# Nanobody mutants against an MqsR family toxin

The target is a type II toxin-antitoxin system MqsR family toxin from Anaerovibrio.

Target sequence: MPKVMDKYTPTYNLDSFKKSKYGIKQSALFGAAAMGFELKDILQAVDSMLPEHFYKSMTSYQNYQIWQDVYHVPYKGYLIYIKFVQGTITEFDLISFKEK

Starting nanobody (VHH), numbered sequentially along the chain: DVQLVESGGGSVQAGGSLRLSCAASGKSLRDYAIGWFRQAPGKEREGVAAGIWLVGLTYYADSVKGRFTVSLDNAENTVYLQMNSLKPEDTALYYCAAQGLDIVYIDDPDKYQYWGQGTQVTVSS

Folding the sequences together gives this model.
Amino acid sequence: MPKVMDKYTPTYNLDSFKKSKYGIKQSALFGAAAMGFELKDILQAVDSMLPEHFYKSMTSYQNYQIWQDVYHVPYKGYLIYIKFVQGTITEFDLISFKEK
Amino acid sequence: DVQLVESGGGSVQAGGSLRLSCAASGKSLRDYAIGWFRQAPGKEREGVAAGIWLVGLTYYADSVKGRFTVSLDNAENTVYLQMNSLKPEDTALYYCAAQGLDIVYIDDPDKYQYWGQGTQVTVSS
Repeated sequence: MPKVMDKYTPTYNLDSFKKSKYGIKQSALFGAAAMGFELKDILQAVDSMLPEHFYKSMTSYQNYQIWQDVYHVPYKGYLIYIKFVQGTITEFDLISFKEK
Repeated sequence: DVQLVESGGGSVQAGGSLRLSCAASGKSLRDYAIGWFRQAPGKEREGVAAGIWLVGLTYYADSVKGRFTVSLDNAENTVYLQMNSLKPEDTALYYCAAQGLDIVYIDDPDKYQYWGQGTQVTVSS
């Protein structure tokens, strides 16, 4: 198994995520709305992601076998916690979008 | 299931305004992501605007931002697309569409499950 499975290395290719037609989970929609953002702000914040924004890869209590990549992304004066995972229907799902 | 019926299309001169309606039966539209799409002859269908009123989020394509506004009248279960400063390039068949809120795909028509029949907008010089 060639994939790295630890918290210090991204599990997924960032450019692949950014170029995909990723789905947006309801949790991320509520997070953006709580910050007073529009849907376009989600798209623009994702477009602004860089490899150096990577924070960690992690699993959840619900599924220790599935890794999720977390980035801390500067956008419009905020530092945004963006988390994404391999998608169930498409390549990727954005699952968290909230103020760090 | 939700059934969508568009109305309000027509002919208008450049610079004019139209308001499209997307009335629904069956289910409340505030429980869906609602998108407006358009298709001109010989072109691919494109996303124009979208709204998710449960969370208070909207989206507009760059080509229409500042000119078009999407809104929901929850009491009438109707979504509106207000189109101002219309240009000949806005001429198209306009559709409203709905998708569920579990996972939202803003700009992908293949992810919208419910579609209206379309209403024609024609903008002349």

All structures and binding effects described here are computed, not measured.

## D102F and K111S

With D102F and K111S, binding is predicted to weaken sharply. In the starting binder, D102 of CDR3 forms a backbone hydrogen bond with target Q26, while K111 only grazes target I89 and T90. The mutant yields no reliable pose, so the cause is unclear. The starting design remains the current lead.

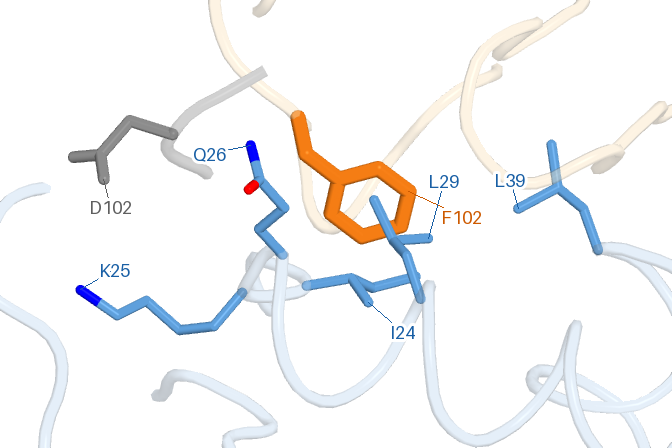
D102F overlaid on the earlier pose near target K25 and Q26, with the old side chain gray, the new one orange and target residues blue. Only one of the repeated predictions is pictured each time, with dashes for its possible hydrogen bonds; the text goes by what most predictions agree on, which may be fewer bonds.

## Y59N and Y105E

One would expect the Y59N, Y105E mutant to bind much more weakly than the current lead. Y59 of CDR2 rests against target L39 and K40, and Y105 of CDR3 covers target Y22, G23 and T90. The mutant cannot be placed with confidence, plausibly because smaller polar side chains cannot replace this aromatic packing.

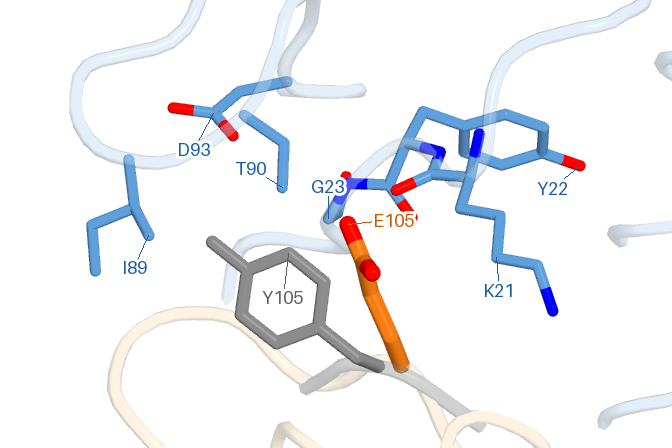
Y105E overlaid on the earlier pose near target Y22, G23 and T90.

## L57M and D108Y

With L57M and D108Y, the modelled association seems to improve. In CDR2, M57 keeps the leucine's contacts with target L29, A33, E38 and L39 and also reaches A32. Its longer, flexible side chain may fit this largely nonpolar patch better. In CDR3, Y108 lies against target K21, as the aspartate did. Both mutations enter the current lead.

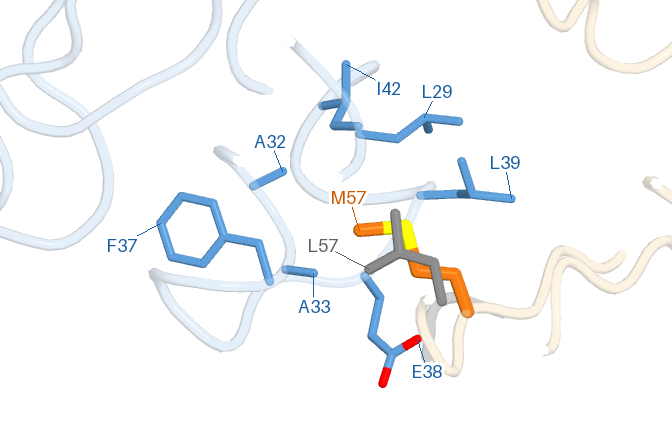
L57M among target L29, A32, A33, E38 and L39.

## M57Y and Y59F

Checked in silico, M57Y with Y59F looks like a major downgrade. Y57 hydrogen-bonds to the backbone of target A33 and F37 but loses A32. F59 keeps target L39 but loses L43, and binder I52 leaves target L39. The new bonds may not compensate for fitting a rigid ring into the methionine's site.

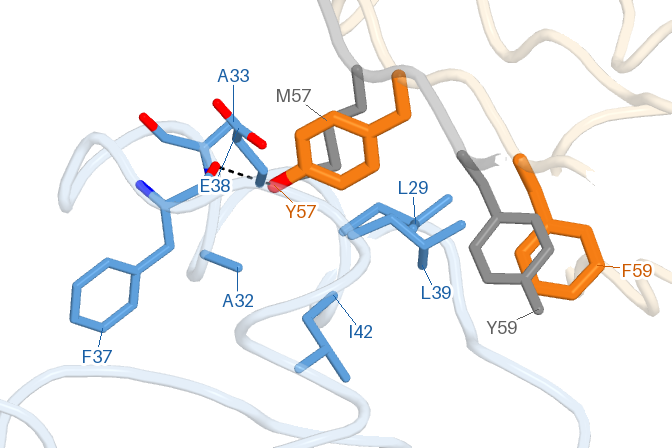
M57Y and Y59F, with target A32, A33, F37 and L39.

## Y32F and Y108D

With Y32F and Y108D, predicted binding holds steady, and neither mutation is kept. Binder position 32, in CDR1, makes no stable contact with either side chain, and D108 still touches target K21. Undoing D108Y at no evident cost suggests that L57M supplied the earlier gain, although Y32F could mask an effect.

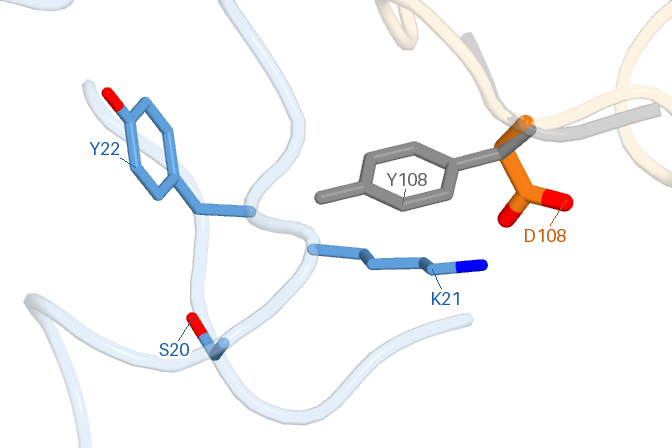
Y108D beside target K21.

## R30F and Y59I

The R30F, Y59I mutant is expected to bind more tightly, and it becomes the current lead. Binder position 30, in CDR1, has no lasting target contact before or after. I59 meets target L39 and K40, where the tyrosine met L39 and L43. Isoleucine preserves nonpolar packing, but this small shift does not clearly explain the gain.

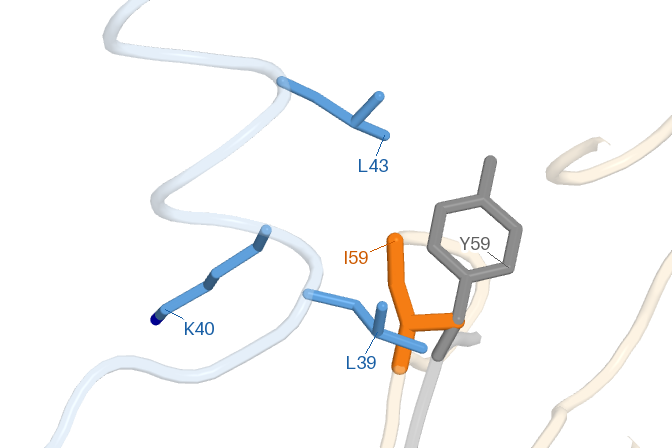
Y59I near target L39, K40 and L43.

## I59Y and Q113D

With I59Y and Q113D, the computed association seems to improve. The restored Y59 touches target L39 but not K40, and position 113 in CDR3 stays off the interface. Binder D102 gains a backbone hydrogen bond with target Q26, and binder I103 shifts from target K25 to T88. D113 may act indirectly on the loop, though its effect is not isolated. The current lead now carries L57M, D108Y, R30F and Q113D.

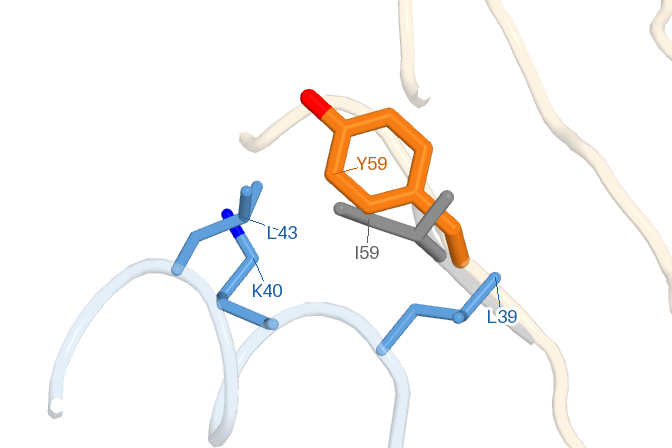
I59Y near target L39, K40 and L43.

## G56P and Y108W

In silico, G56P with Y108W looks about neutral. Position 56 in CDR2 trades a glancing contact with target E38 for one with A33, and W108 lies against target K21, as the tyrosine did. Binder M57, T58 and Y59 add contacts with target F37, L39 and K40, respectively, without evident benefit. The current lead is unchanged.

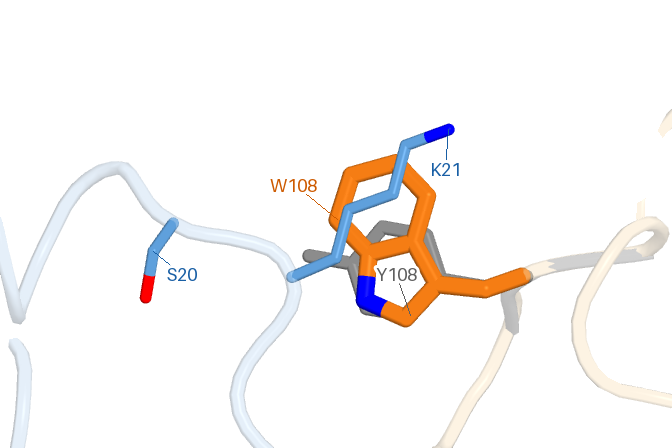
Y108W beside target S20 and K21.

## I103V and Y105P

With I103V and Y105P, modelled binding weakens greatly. V103 keeps target G23 and exchanges T88 for K25, I89 and D93, while P105 loses the tyrosine's contacts with target K21, Y22 and G23. Binder L101 and D102 lose their hydrogen bonds to target Q26, and binder D110 its salt bridge with K21. Proline, with no aromatic ring and a constrained backbone, may distort CDR3.

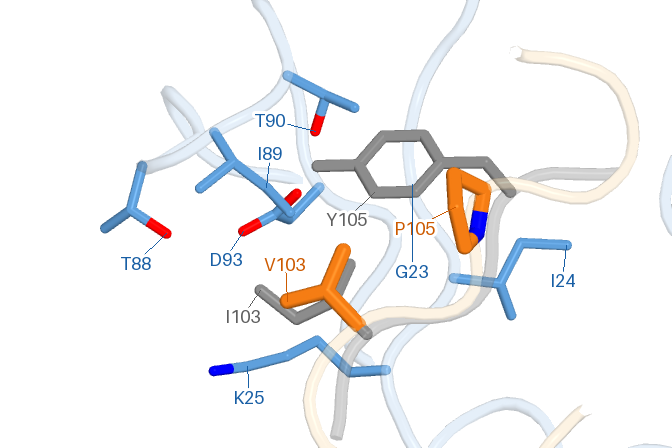
I103V and Y105P, with target G23, K25, T88, I89 and D93.

## T58I and V104A

One would expect the T58I, V104A mutant to bind far more weakly. In the current lead, T58 of CDR2 hydrogen-bonds through its backbone to target E38. V104 of CDR3 pairs with the backbone of target strand residue I24 and touches L29. No dependable pose emerges. Alanine may leave a gap beside L29, but T58I could also contribute.

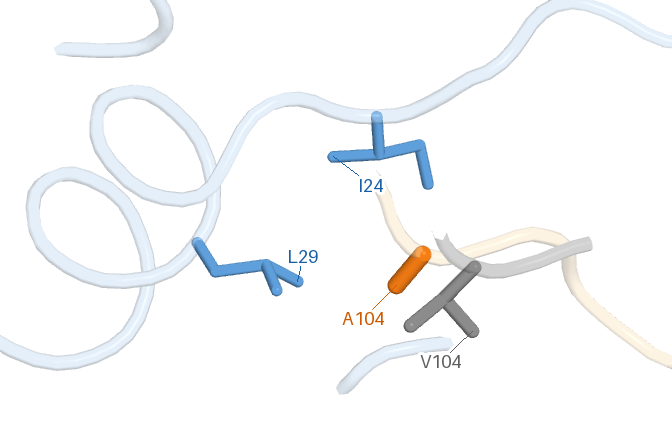
V104A near target I24 and L29.

## V55H and I103N

With V55H and I103N, the predicted association seems to deteriorate severely. H55 in CDR2 keeps the valine's contacts with target L29 and F30 and adds a hydrogen bond to Q26. N103 loses target T88 but bonds to D93 and the I24 backbone. Meanwhile, binder L54 leaves target F30, and binder M57 leaves A32 and I42. The polar gains apparently cannot offset the lost nonpolar packing.

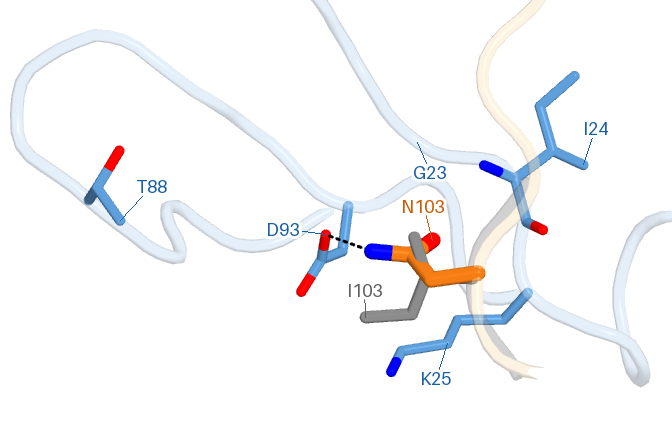
I103N near target G23, I24, K25, T88 and D93.

## Y105D and K111Y

Evaluated in silico, Y105D with K111Y looks like a large step down. Y105 covers target K21, Y22 and G23, whereas K111 only brushes K21. The mutant has no well-defined pose. As with glutamate and proline at 105, loss of the ring is a plausible cause, though each comes with a second mutation.

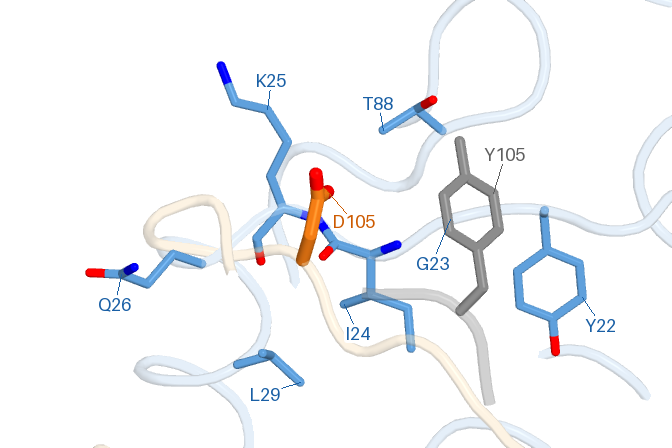
Y105D overlaid on the earlier pose near target Y22, G23 and I24.

## L54D and D110E

With L54D and D110E, binding is predicted to weaken. Position 54 in CDR2 exchanges packing against target F30 for a hydrogen bond to Q26, and E110 in CDR3 loses the salt bridge with target K21. Binder T58 and L101 also lose their hydrogen bonds to target E38 and Q26. A carboxylate is probably a poor partner for the target's phenyl ring.

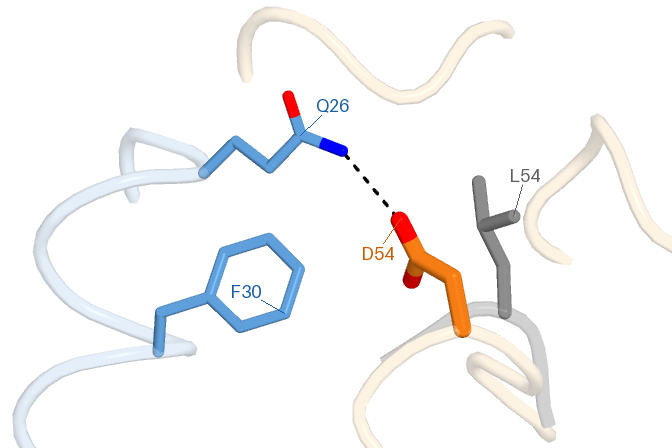
L54D near target Q26 and F30.

## M57R and D110E

The M57R, D110E mutant is expected to bind much more weakly than the current lead. R57 hydrogen-bonds to the backbone of target A33 and F37 but gives up L29, A32 and I42. Because E110 retains the salt bridge with target K21 here, the lost hydrophobic packing at 57 is the likelier cause.

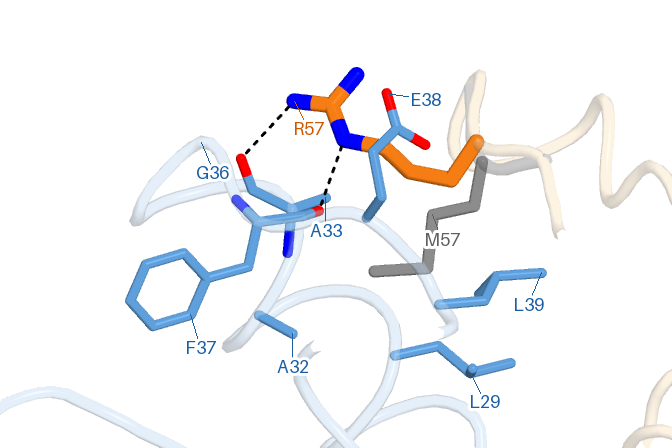
M57R among target L29, A32, A33, F37 and L39.

## L101K and I103V

With L101K and I103V, the modelled association seems to deteriorate markedly. K101 in CDR3 only skims target Q26, losing the leucine's backbone hydrogen bond, and binder T58 loses its bond to target E38. V103 keeps target G23 and T88 and adds K25. Lysine may unsettle the loop, but I103V also appears in an earlier weakened mutant and cannot be excluded.

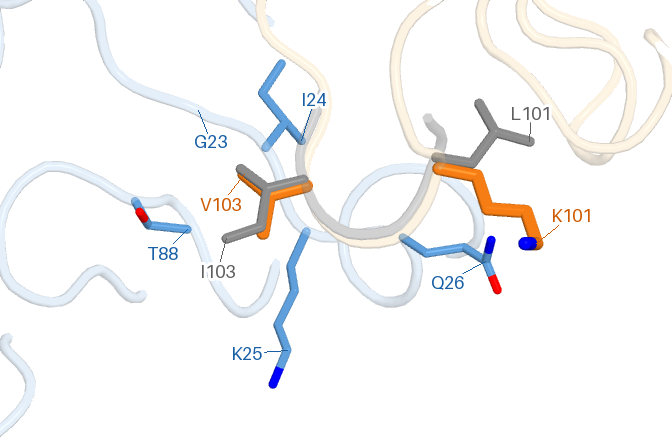
L101K and I103V, with target G23, K25, Q26 and T88.

## M57N and V104Y

Checked computationally, M57N with V104Y looks like a steep downgrade, and no credible pose is found. Asparagine is probably too short and polar to replace M57 against target L29, A32, A33, L39 and I42. Tyrosine may be too bulky where V104 sits beside target I24 and L29.

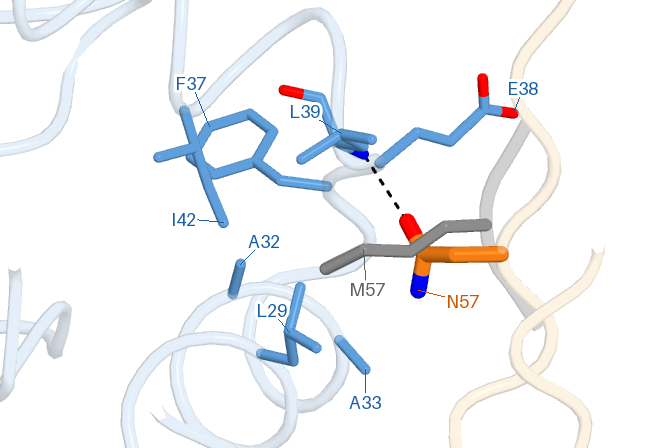
M57N among target L29, A32, A33, L39 and I42.

## Y108Q and K111D

With Y108Q and K111D, predicted binding weakens sharply, and the pose is uncertain. Y108 rests on target K21, which K111 scarcely reaches. Position 108 accepts aspartate and tryptophan in other mutants, whereas every mutant altered at 111 loses its pose. K111 may therefore support CDR3, a role its target contacts do not reveal.

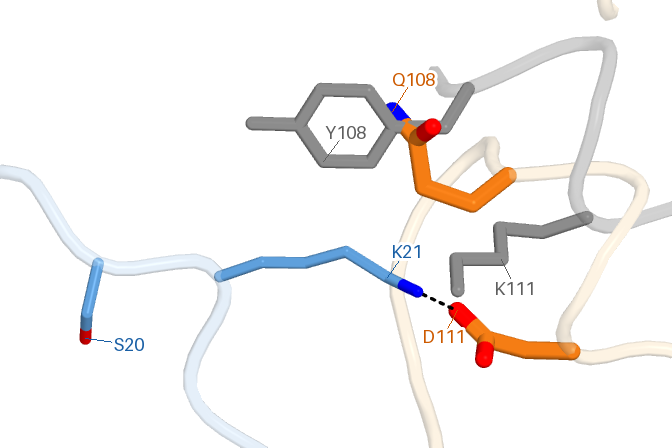
Y108Q and K111D, with target S20 and K21.

## Final design and target preferences

The best design is the lead obtained with I59Y and Q113D. It differs from the start by R30F, L57M, D108Y and Q113D, has a confidently modelled interface, and is predicted to bind far more tightly.

Final sequence: DVQLVESGGGSVQAGGSLRLSCAASGKSLFDYAIGWFRQAPGKEREGVAAGIWLVGMTYYADSVKGRFTVSLDNAENTVYLQMNSLKPEDTALYYCAAQGLDIVYIDYPDKYDYWGQGTQVTVSS

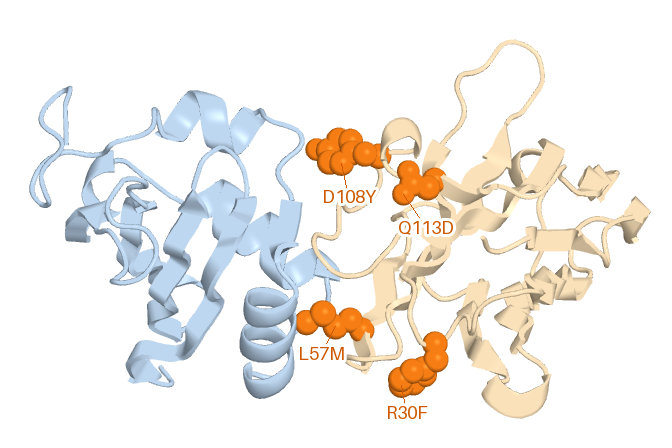
The final complex, with the target pale blue, the binder pale orange and side chains that differ from the start as orange spheres.

The predictions favor nonpolar CDR2 side chains against the target's helical residues. Binder I52, L54 and V55 together cover target L29, F30 and L39, while flexible M57 also reaches A32, A33 and I42. Position 59 accepts tyrosine or isoleucine against target L39.

In CDR3, they favor preserving the backbone hydrogen bonds from L101 and D102 to target Q26 and from V104 to target I24. The preferred side chains are compact and hydrophobic at I103, V104 and I106, and aromatic at Y105 over target K21, Y22 and G23. Acidic binder residues D62 and D110 pair with target K40 and K21, respectively, and position 108 appears more permissive.

Because mutations come in pairs, individual assignments remain inferences. The predictions nevertheless argue against replacing K111 or Y105, resizing V104, or trading hydrophobic packing at 54, 55, 57 and 103 for extra hydrogen bonds.